# Changes to an antibody Fv against a STAS-like domain

A phenylalanine stands out at this site on the target, a STAS-like domain-containing protein, as the only aromatic residue in a short stretch of strand. Helices and loops make up the rest of the surface that faces the antibody Fv.

Target sequence: MVKISIMKELKSFSTNDDGDILFEILKKNLDDGNKVVVSFEGIHGLNSSFVNSAFIQLLDLYSFDFIKQNIGFESTNKQINKLILSRFAFETSKCTV

Starting design: VH: QVQLVQSGAEVKKPGSSVKVSCKASGGDIDYWTISWVRQAPGQGLEWMGWIIHIIDMINYAQKFQGRVIITADESSNTAYMELNSLKSEDTAVYYCAKDLDDWEEFLPRHSNELKSIWGQGTMVTVSS VL: DIVLTQTPLSLPVSLGDQASISCRSSQSLLDSDGNTYLHWYLQKPGQSPKLLIYKASNRASGVPDRFSGSGSGTDFTLKISRVEAEDLGVYFCSQNLQNSPYTFGAGTKLELK

Predicted structure:
Amino acid sequence: MVKISIMKELKSFSTNDDGDILFEILKKNLDDGNKVVVSFEGIHGLNSSFVNSAFIQLLDLYSFDFIKQNIGFESTNKQINKLILSRFAFETSKCTV
Amino acid sequence: QVQLVQSGAEVKKPGSSVKVSCKASGGDIDYWTISWVRQAPGQGLEWMGWIIHIIDMINYAQKFQGRVIITADESSNTAYMELNSLKSEDTAVYYCAKDLDDWEEFLPRHSNELKSIWGQGTMVTVSS
Amino acid sequence: DIVLTQTPLSLPVSLGDQASISCRSSQSLLDSDGNTYLHWYLQKPGQSPKLLIYKASNRASGVPDRFSGSGSGTDFTLKISRVEAEDLGVYFCSQNLQNSPYTFGAGTKLELK
């Protein structure tokens, strides 16, 4: 289990480029066979650009079942939960039709 | 018609475990937040934890951390709550409920009727 | 933990009365997303709780317009403009501002005089 703190690993967390940095960290750990927990400690809100690049982009490489079993989320709030859940729920509902 | 139907009443001895099931019909629990809440006789409501199965997000109340296990099985459309090391003060009605999480409004099958739905409750009696 | 304090704990009424129930939170229930995470439930004898009001002031589907919720921050009120027999039972406020823990008020029993 590897814990990744967004506040410690990234200098900013608002753009697609910022999200791509986290994506590469997640991808490396998942490819190495590690389970990962992402900590949102100190983060009060995110936008869709960051979430799409960091997390939704993982669906290009991994099944949703694999992502669900290998990535956890900590220290979120309602805004962050809603954004992440709605983006994954939308993408997976399209895939399960 | 959307329903949450829980397993039947149980009588348990102290130190044993109980596993309560919560089967959804008319909806898909993978896209819901399922909370577990208990109510001791004549008492108020006490939240135990919730699960969002589609992204494997689980939260337990600190009081129950280490004794409660909340799971879901998408193939049977059923959520479960297991409470271990039972004590007499665990005697209560246990409810599962679809929580008020607003993210469901982005799902293709979203309905305003689904804002909150509670199971009928499962009485668990712990006595020696 | 966020403490919700309901008053009164017992509210005797006659049918047709106006009723008012207070819920006070130990901290603000307003989130950065602009929503206030305070909700009201009614539990009738022998039944599971049923949602009446969510996010302080929104009536749930099928809830009569004689029920209204108001308030912001830490102070909240549920009002029933004209009490009917079907309204009798125990009213709970609840909050789910943070992911954990969710908490409930102790309840207000609405009962006939």
């Amino acid at each position: 289990m590897v814990k990744i703190s967004i506040m410690k690993e990234l200098k900013s967390f608002s753009t697609n480029d910022d999200g791509d940095i986290l994506f590469e960290i997640l991808k490396k750990n998942l490819d190495d066979g590690n389970k990962v927990v992402v900590s949102f400690e100190g983060i009060h809100g995110l936008n869709s650009s960051f979430v799409n690049s960091a997390f939704i982009q993982l669906l290009d490489l991994y099944s949703f079942d694999f992502i669900k079993q290998n990535i956890g989320f900590e220290s979120t709030n309602k805004q962050i939960n809603k954004l992440i859940l709605s983006r994954f729920a939308f993408e997976t509902s399209k895939c399960t039709v | 018609q959307v329903q949450l139907v829980q397993s039947g009443a149980e009588v348990k001895k102290p130190g044993s475990s109980v596993k309560v099931s919560c089967k959804a019909s008319g909806g898909d629990i993978d896209y819901w937040t399922i909370s577990w809440v208990r109510q001791a006789p004549g008492q108020g409501l006490e939240w135990m934890g919730w699960i969002i199965h589609i992204i494997d997000m689980i939260n337990y109340a600190q009081k129950f951390q280490g004794r409660v296990i909340i799971t879901a099985d998408e193939s049977s459309n059923t959520a479960y709550m297991e409470l271990n090391s039972l004590k007499s003060e665990d005697t209560a009605v246990y409810y599962c409920a679809k929580d008020l999480d607003d993210w469901e409004e982005f799902l293709p099958r979203h309905s305003n009727e689904l804002k909150s739905i509670w199971g009928q409750g499962t009485m668990v009696t712990v006595s020696s | 933990d966020i403490v919700l304090t309901q008053t009164p704990l017992s509210l005797p009424v006659s049918l047709g009365d106006q009723a008012s129930i207070s819920c006070r939170s130990s901290q603000s229930l307003l989130d950065s997303d602009g929503n206030t995470y305070l909700h009201w439930y009614l539990q009738k004898p022998g039944q599971s709780p049923k949602l009446l009001i969510y996010k302080a002031s929104n009536r749930a589907s099928g809830v009569p317009d004689r029920f209204s919720g108001s308030g912001s921050g830490t102070d909240f009120t549920l009002k029933i403009s004209r009490v009917e027999a079907e309204d009798l039972g125990v009213y709970f406020c609840s909050q789910n501002l943070q992911n954990s823990p969710y908490t409930f008020g102790a309840g207000t029993k609405l009962e006939l005089k």

Nothing here is measured: the structures and effects on binding come from a structure prediction model and are, at best, plausible guesses. Binder residues carry the prefix VH or VL, and residues without a prefix belong to the target. Numbering runs sequentially along each chain and follows no antibody scheme. Each variant is made from the best design so far, called the parent, and compared with it.

## 1. VH Y31L

Leucine replaces VH Y31, a CDR-H1 residue that rests against the target's helical A89. Predicted binding is greatly reduced, and the starting design remains the parent. The variant cannot be placed reliably on the target, so there are no new contacts to interpret. The tyrosine ring may help seat the starting pose.

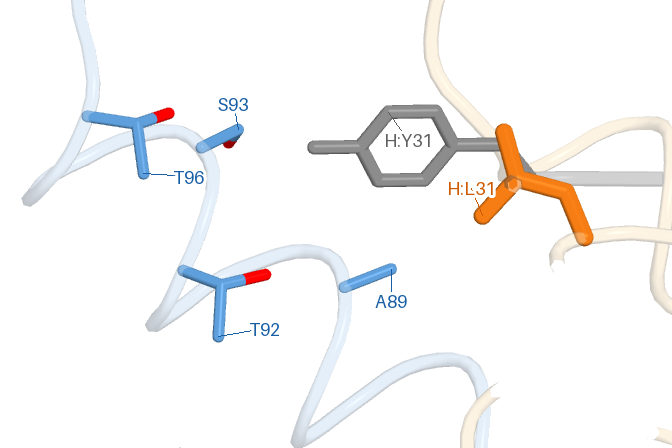
VH Y31L with target A89, T92, S93 and T96; in the close-ups the old side chain is gray, the new one orange and the target's residues blue. Throughout, dashed lines are the polar contacts of just the one model drawn; the discussion ignores those that don't recur across predictions.

## 2. VL S100P

VL S100 in CDR-L3, which has no lasting contact with the target, becomes proline. The change improves predicted binding and is carried forward.

The proline lies against N77, and the Fv shifts. VH D56 gains a backbone hydrogen bond with F73, and VH M57 reaches N81 and I84. VH E74 no longer sits near the like-charged D65, though VH E105 loses its salt bridge to K82. Proline restricts the backbone, so it may hold CDR-L3 in a shape that lets CDR-H2 settle against the target strand.

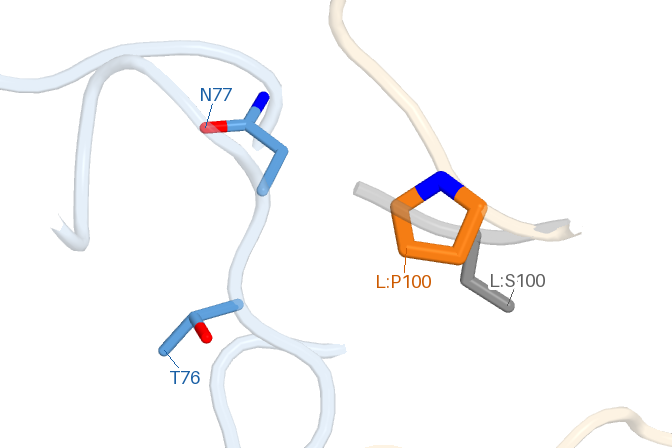
VL S100P with target T76 and N77, the old binder superimposed on the new pose.

## 3. VH D101E

In CDR-H3, VH D101 forms a salt bridge with K78, and glutamate lengthens it by one carbon. Predicted binding is essentially unchanged, so the parent stays. The glutamate keeps the bridge and also leans on the lysine. Either acid apparently serves, with little benefit from the extra contact.

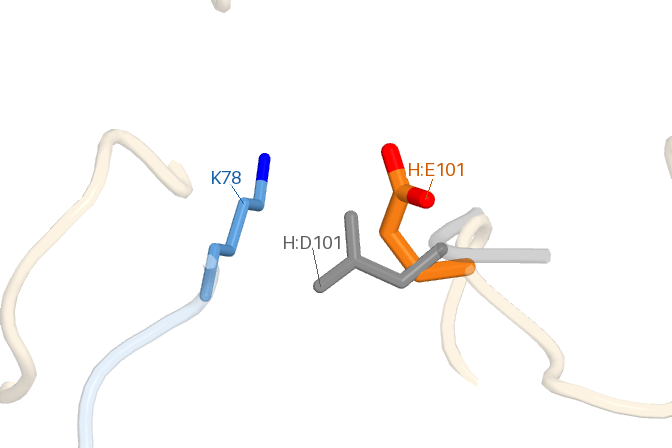
VH D101E with target K78.

## 4. VH I58V

VH I58 in CDR-H2, whose backbone hydrogen-bonds with that of F73, is trimmed to valine. This leaves predicted binding about the same, and the change is not kept. Valine preserves the bond and touches E74. Because the bond uses main-chain atoms, it is probably indifferent to one missing methyl group.

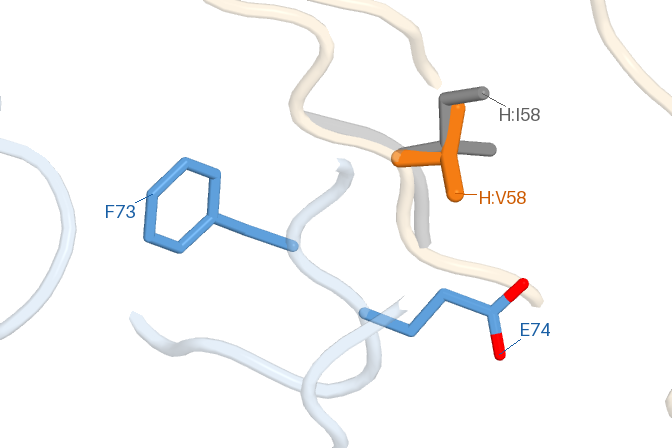
VH I58V with target F73 and E74.

## 5. VH I55M

Methionine replaces VH I55, which sits in CDR-H2 against a hydrophobic cluster of F64, F73, L85 and F88. Predicted binding is greatly improved, and this variant becomes the parent.

The methionine meets the same four residues. Elsewhere, VH W50 gains contact with N77 and VH I54 with K68, while VH D30 and VH E74 lose salt bridges to K68. The likely gain is in fit: a flexible, unbranched side chain can settle among aromatic rings in ways that beta-branched isoleucine cannot, and its sulfur interacts well with them.

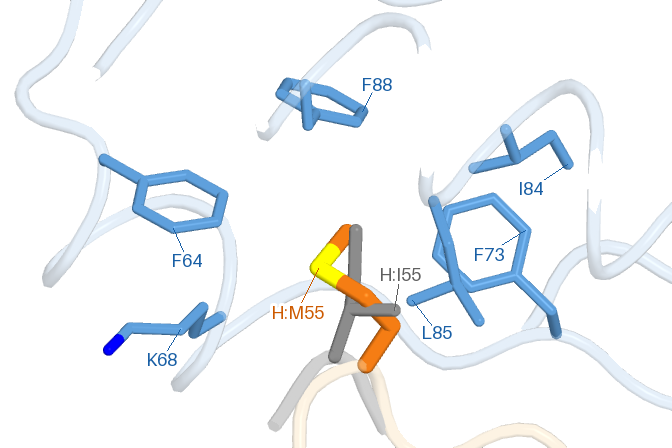
VH I55M with target F64, K68, F73, I84, L85 and F88.

## 6. VL Y37W

VL Y37 in CDR-L1 only grazes K78 and is enlarged to tryptophan. There is no clear change in predicted binding, and the parent stands.

The larger ring rests on K78, and VH D102 and VL D33 form salt bridges with K82. However, the bridge from VH D101 to K78 disappears, along with the contacts of VH I54 with K68 and VH W103 with N81. These gains and losses plausibly cancel.

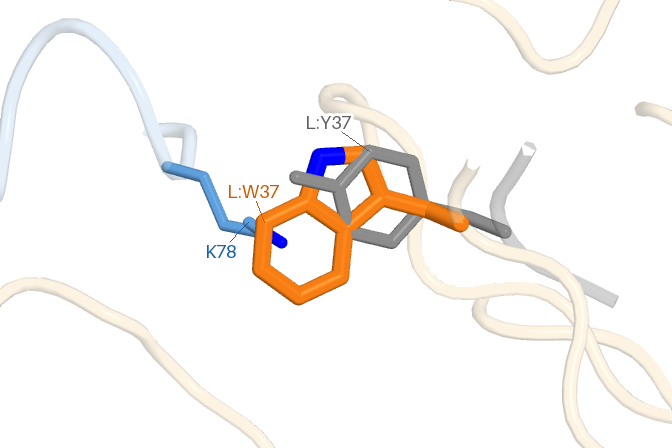
VL Y37W with target K78.

## 7. VH I54L, VH I58T and VL N96A

In CDR-H2, VH I54 touches K68, and VH I58 pairs its backbone with F73 and S75. In CDR-L3, VL N96 hydrogen-bonds through its backbone to K78. Changing them to leucine, threonine and alanine improves predicted binding, and all three changes enter the parent.

The backbone bonds persist, VH L54 only brushes K68 and L85, and VH W103 loses contact with N81. These contacts do not explain the gain, and no single change can take the credit.

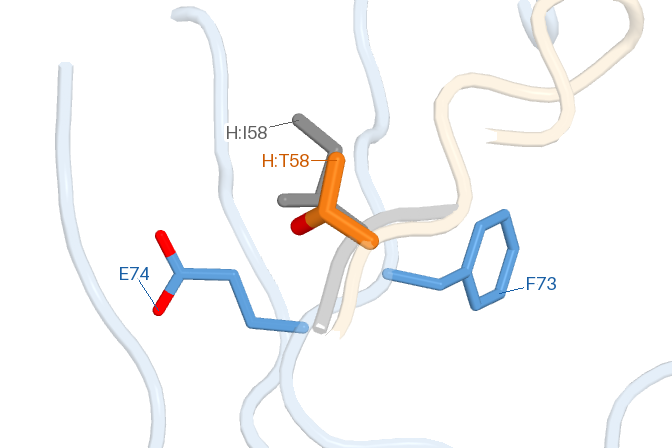
VH I58T with target F73 and E74.

## 8. VH N59W

Tryptophan replaces VH N59 of CDR-H2, which lies against S75 and hydrogen-bonds to the backbone of T76. Predicted binding is reduced, so the asparagine stays. The ring touches both S75 and T76 but lacks the hydrogen bond. This polar loop seems to gain more from a bonding partner than from extra covered surface.

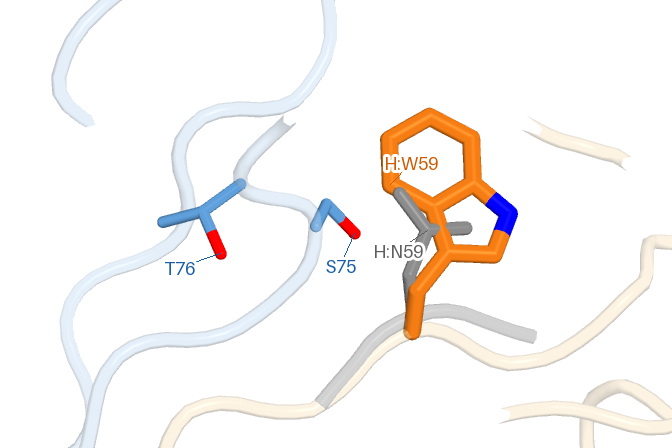
VH N59W with target S75 and T76.

## 9. VH W103D

VH W103 in CDR-H3 rests on L85 and here becomes aspartate. The variant shows reduced predicted binding and is set aside. The aspartate finds no stable contact, probably because a short, charged side chain can neither reach nor suit the leucine surface that the ring covers.

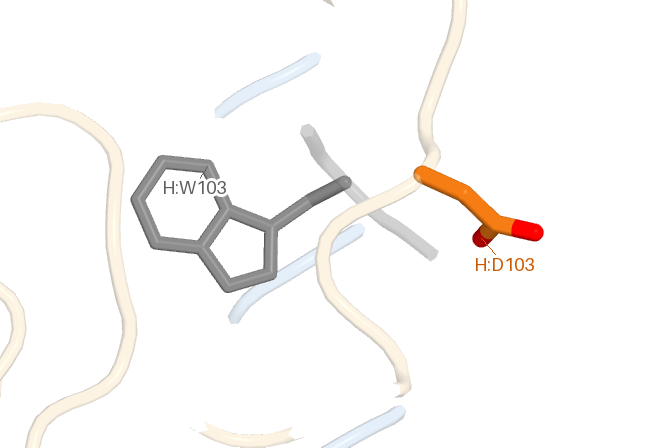
VH W103D, with the old binder superimposed on the new pose and no target residue drawn.

## 10. VH D56Q, VH M57Q and VH T58W

Three consecutive CDR-H2 residues change. In the parent, VH D56 touches G72 and pairs its backbone with F73, VH M57 contacts F73, N81, I84 and L85, and VH T58 pairs with the backbones of F73 and S75. Predicted binding is sharply reduced, and none of the changes is kept.

The Fv moves. VH Q56 still touches G72 but now bonds to the K68 backbone, VH Q57 bonds to T76, N81 and the F73 backbone, and VH W58 has no lasting contact. VH W50 leaves N77 and K78, and VH I52 leaves N81, while CDR-H1 gains contacts with K68, A89 and T92. The new interactions apparently cannot replace strand pairing and hydrophobic packing, though each change's share is unknown.

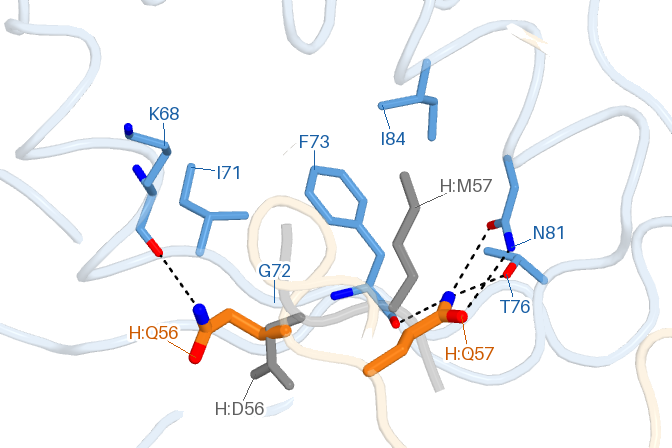
VH M57Q and VH D56Q with target K68, I71, G72, F73, T76, N81 and I84.

## 11. VH M55F

VH M55, nestled against F64, F73, L85 and F88, becomes phenylalanine. This reduces predicted binding, and the parent keeps its methionine.

The ring retains the three target phenylalanines and adds I67 and K68, but loses L85. VH F55 makes a backbone bond with F73, while VH D56 loses its own and VH N59 comes away from S75. Despite added contacts from VH Y31 and VH L54, the rigid ring seems to fit only by disturbing the loop's alignment with the strand.

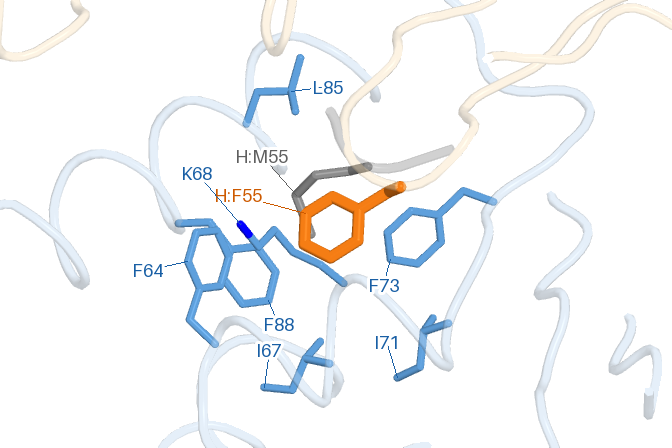
VH M55F with target F64, I67, K68, I71, F73, L85 and F88.

## 12. VH M55I, VL Q98K and VL N99S

Isoleucine returns in place of VH M55 at the hydrophobic cluster, alongside two changes in CDR-L3. There, VL Q98 hydrogen-bonds with the backbones of K78 and Q79, and VL N99 bonds to N77. A large reduction in predicted binding follows, and the parent is retained.

No reliable pose emerges to explain it. Undoing the favorable change of variant 5 probably contributes, but its effect cannot be separated from those of the VL changes.

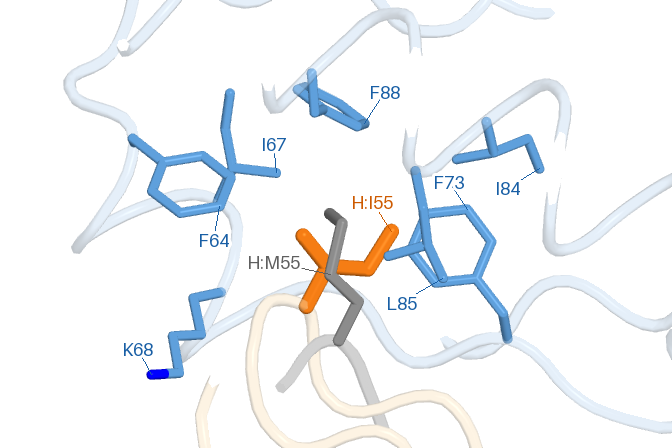
VH M55I with target F64, I67, K68, F73, I84, L85 and F88.

## 13. VH D56T, VL N99S and VL Y102L

Before these changes, VH D56 touches G72 and pairs with F73, VL N99 bonds to N77, and VL Y102 in CDR-L3 skims K78. Predicted binding is greatly reduced, and the variant is dropped.

VH T56 keeps the backbone pairing but not the G72 contact. VL S99 trades the N77 bond for a backbone bond with K78, and VL L102 makes no lasting contact. K78 gains VL D31 and VL Y37 as partners but loses VL A96 and VH W50, which also leaves N77. This rearrangement may be the cost, although no one change is isolated.

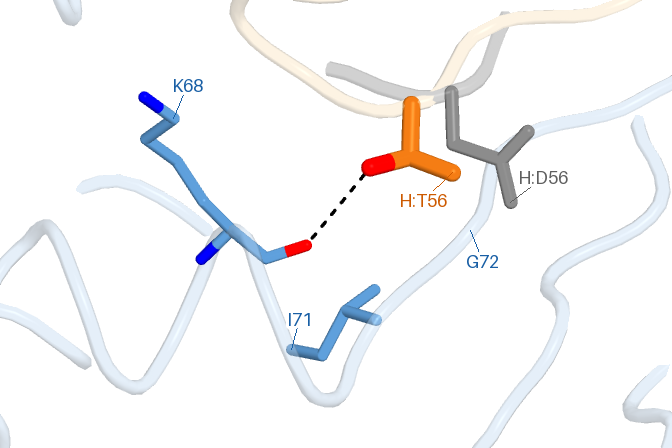
VH D56T with target K68, I71 and G72.

## 14. VH F106Q

Glutamine replaces VH F106, a CDR-H3 residue lying against the helical S86. Predicted binding is reduced, so the phenylalanine remains. Glutamine touches both K82 and S86, so lost partners do not explain the result. A flat, nonpolar ring may cover the helix better than a flexible amide that must shed water.

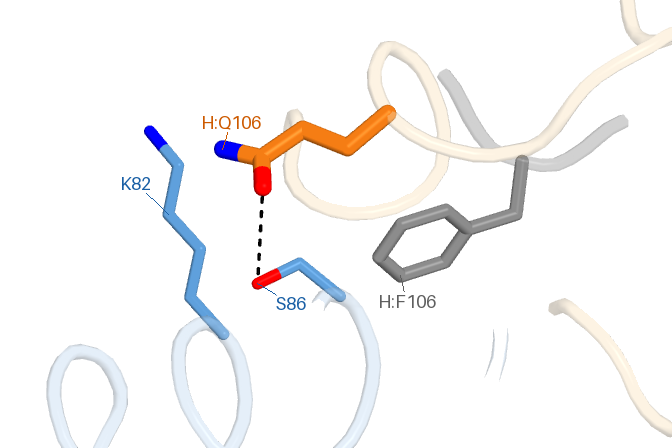
VH F106Q with target K82 and S86, the old binder superimposed on the new pose.

## 15. VL N99L

VL N99, the hydrogen-bond partner of N77, becomes leucine, which is similar in size but nonpolar. This single change greatly reduces predicted binding and is not kept.

The leucine lies against K78 and pairs with its backbone. VL Q98 loses its bonds to K78 and Q79, and VH W50 loses K78, while VH D102 gains a salt bridge to K78 and contact with K82. The asparagine's bond to N77 probably holds CDR-L3 in register, so that removing it also costs neighboring interactions.

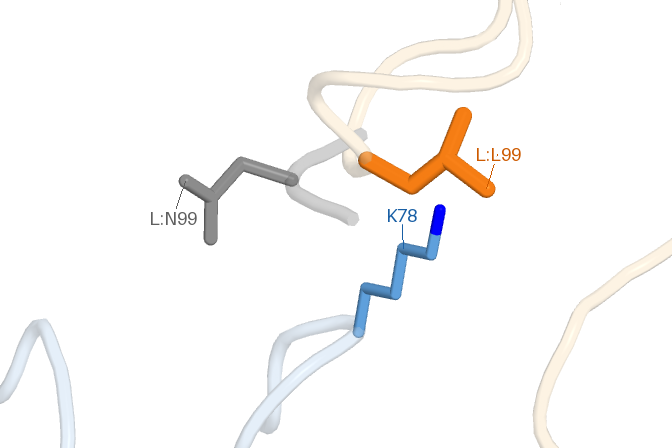
VL N99L with target K78, the old binder superimposed on the new pose.

## 16. VH L54V, VH M55I and VL N99S

The residues changed are VH L54, in light contact with K68 and L85, VH M55 in the hydrophobic cluster, and VL N99, bonded to N77. Predicted binding is again sharply reduced, leaving the parent in place.

The pose is too uncertain to read contacts from. Variants 5 and 15 suggest that losing VH M55 and VL N99 could each matter, but the three changes are not separated here.

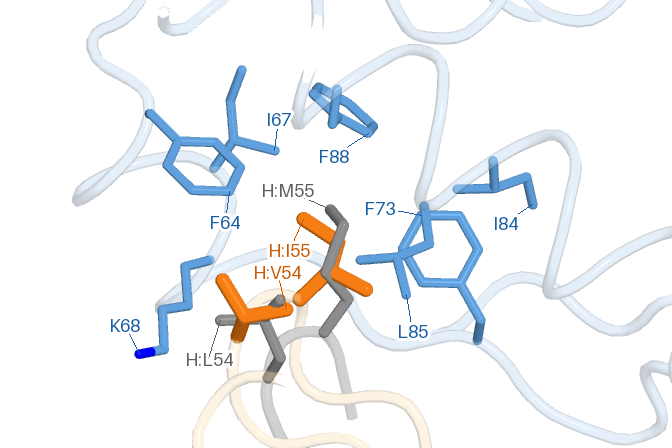
VH M55I and VH L54V with target F64, I67, K68, F73, I84, L85 and F88.

## The final design

The best design is variant 7, whose predicted binding is greatly improved over the start and whose interface is modelled with confidence. It carries VH I54L, VH I55M, VH I58T, VL N96A and VL S100P.

Final design: VH: QVQLVQSGAEVKKPGSSVKVSCKASGGDIDYWTISWVRQAPGQGLEWMGWIIHLMDMTNYAQKFQGRVIITADESSNTAYMELNSLKSEDTAVYYCAKDLDDWEEFLPRHSNELKSIWGQGTMVTVSS VL: DIVLTQTPLSLPVSLGDQASISCRSSQSLLDSDGNTYLHWYLQKPGQSPKLLIYKASNRASGVPDRFSGSGSGTDFTLKISRVEAEDLGVYFCSQALQNPPYTFGAGTKLELK

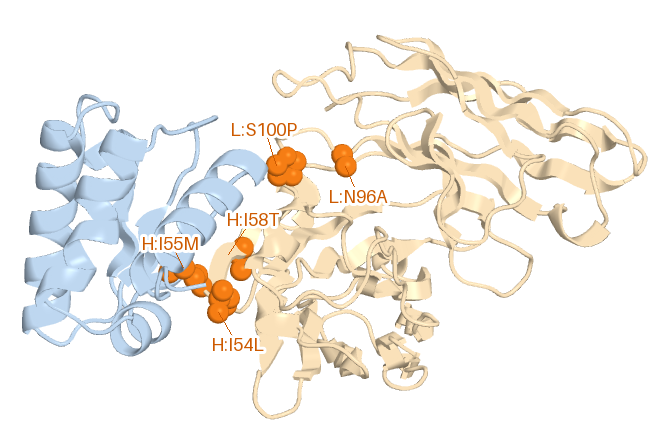
The whole final complex, with the target pale blue, the binder pale orange and the side chains that differ from the start as orange spheres.

## What this target wants from a binder

The predictions favor a CDR-H2 that pairs with the target strand while covering the hydrophobic surface beside it. VH D56 and VH T58 supply backbone bonds to F73, and VH T58 also to S75. At VH 55, flexible methionine suits F64, F73, L85 and F88 better than isoleucine or phenylalanine. VH I52 and VH M57 extend that packing, and VH 58 accepts small beta-branched side chains.

From S75 to Q79, the predictions favor well-placed hydrogen bonds: asparagine at VH 59 and VL 99, supported by VL Q98 and the backbone of VL A96. Proline at VL 100 and the ring of VH W50 sit against N77. Along the helix, the aromatic VH W103 and VH F106 are preferred over the polar replacements tried at L85 and S86.

The predictions argue against swapping either asparagine for a hydrophobic residue, rebuilding VH 56 to 58 at once or, at least in the starting pose, replacing VH Y31 with leucine. Extra packing on K78 from VH 101 or VL 37 brings no clear predicted gain.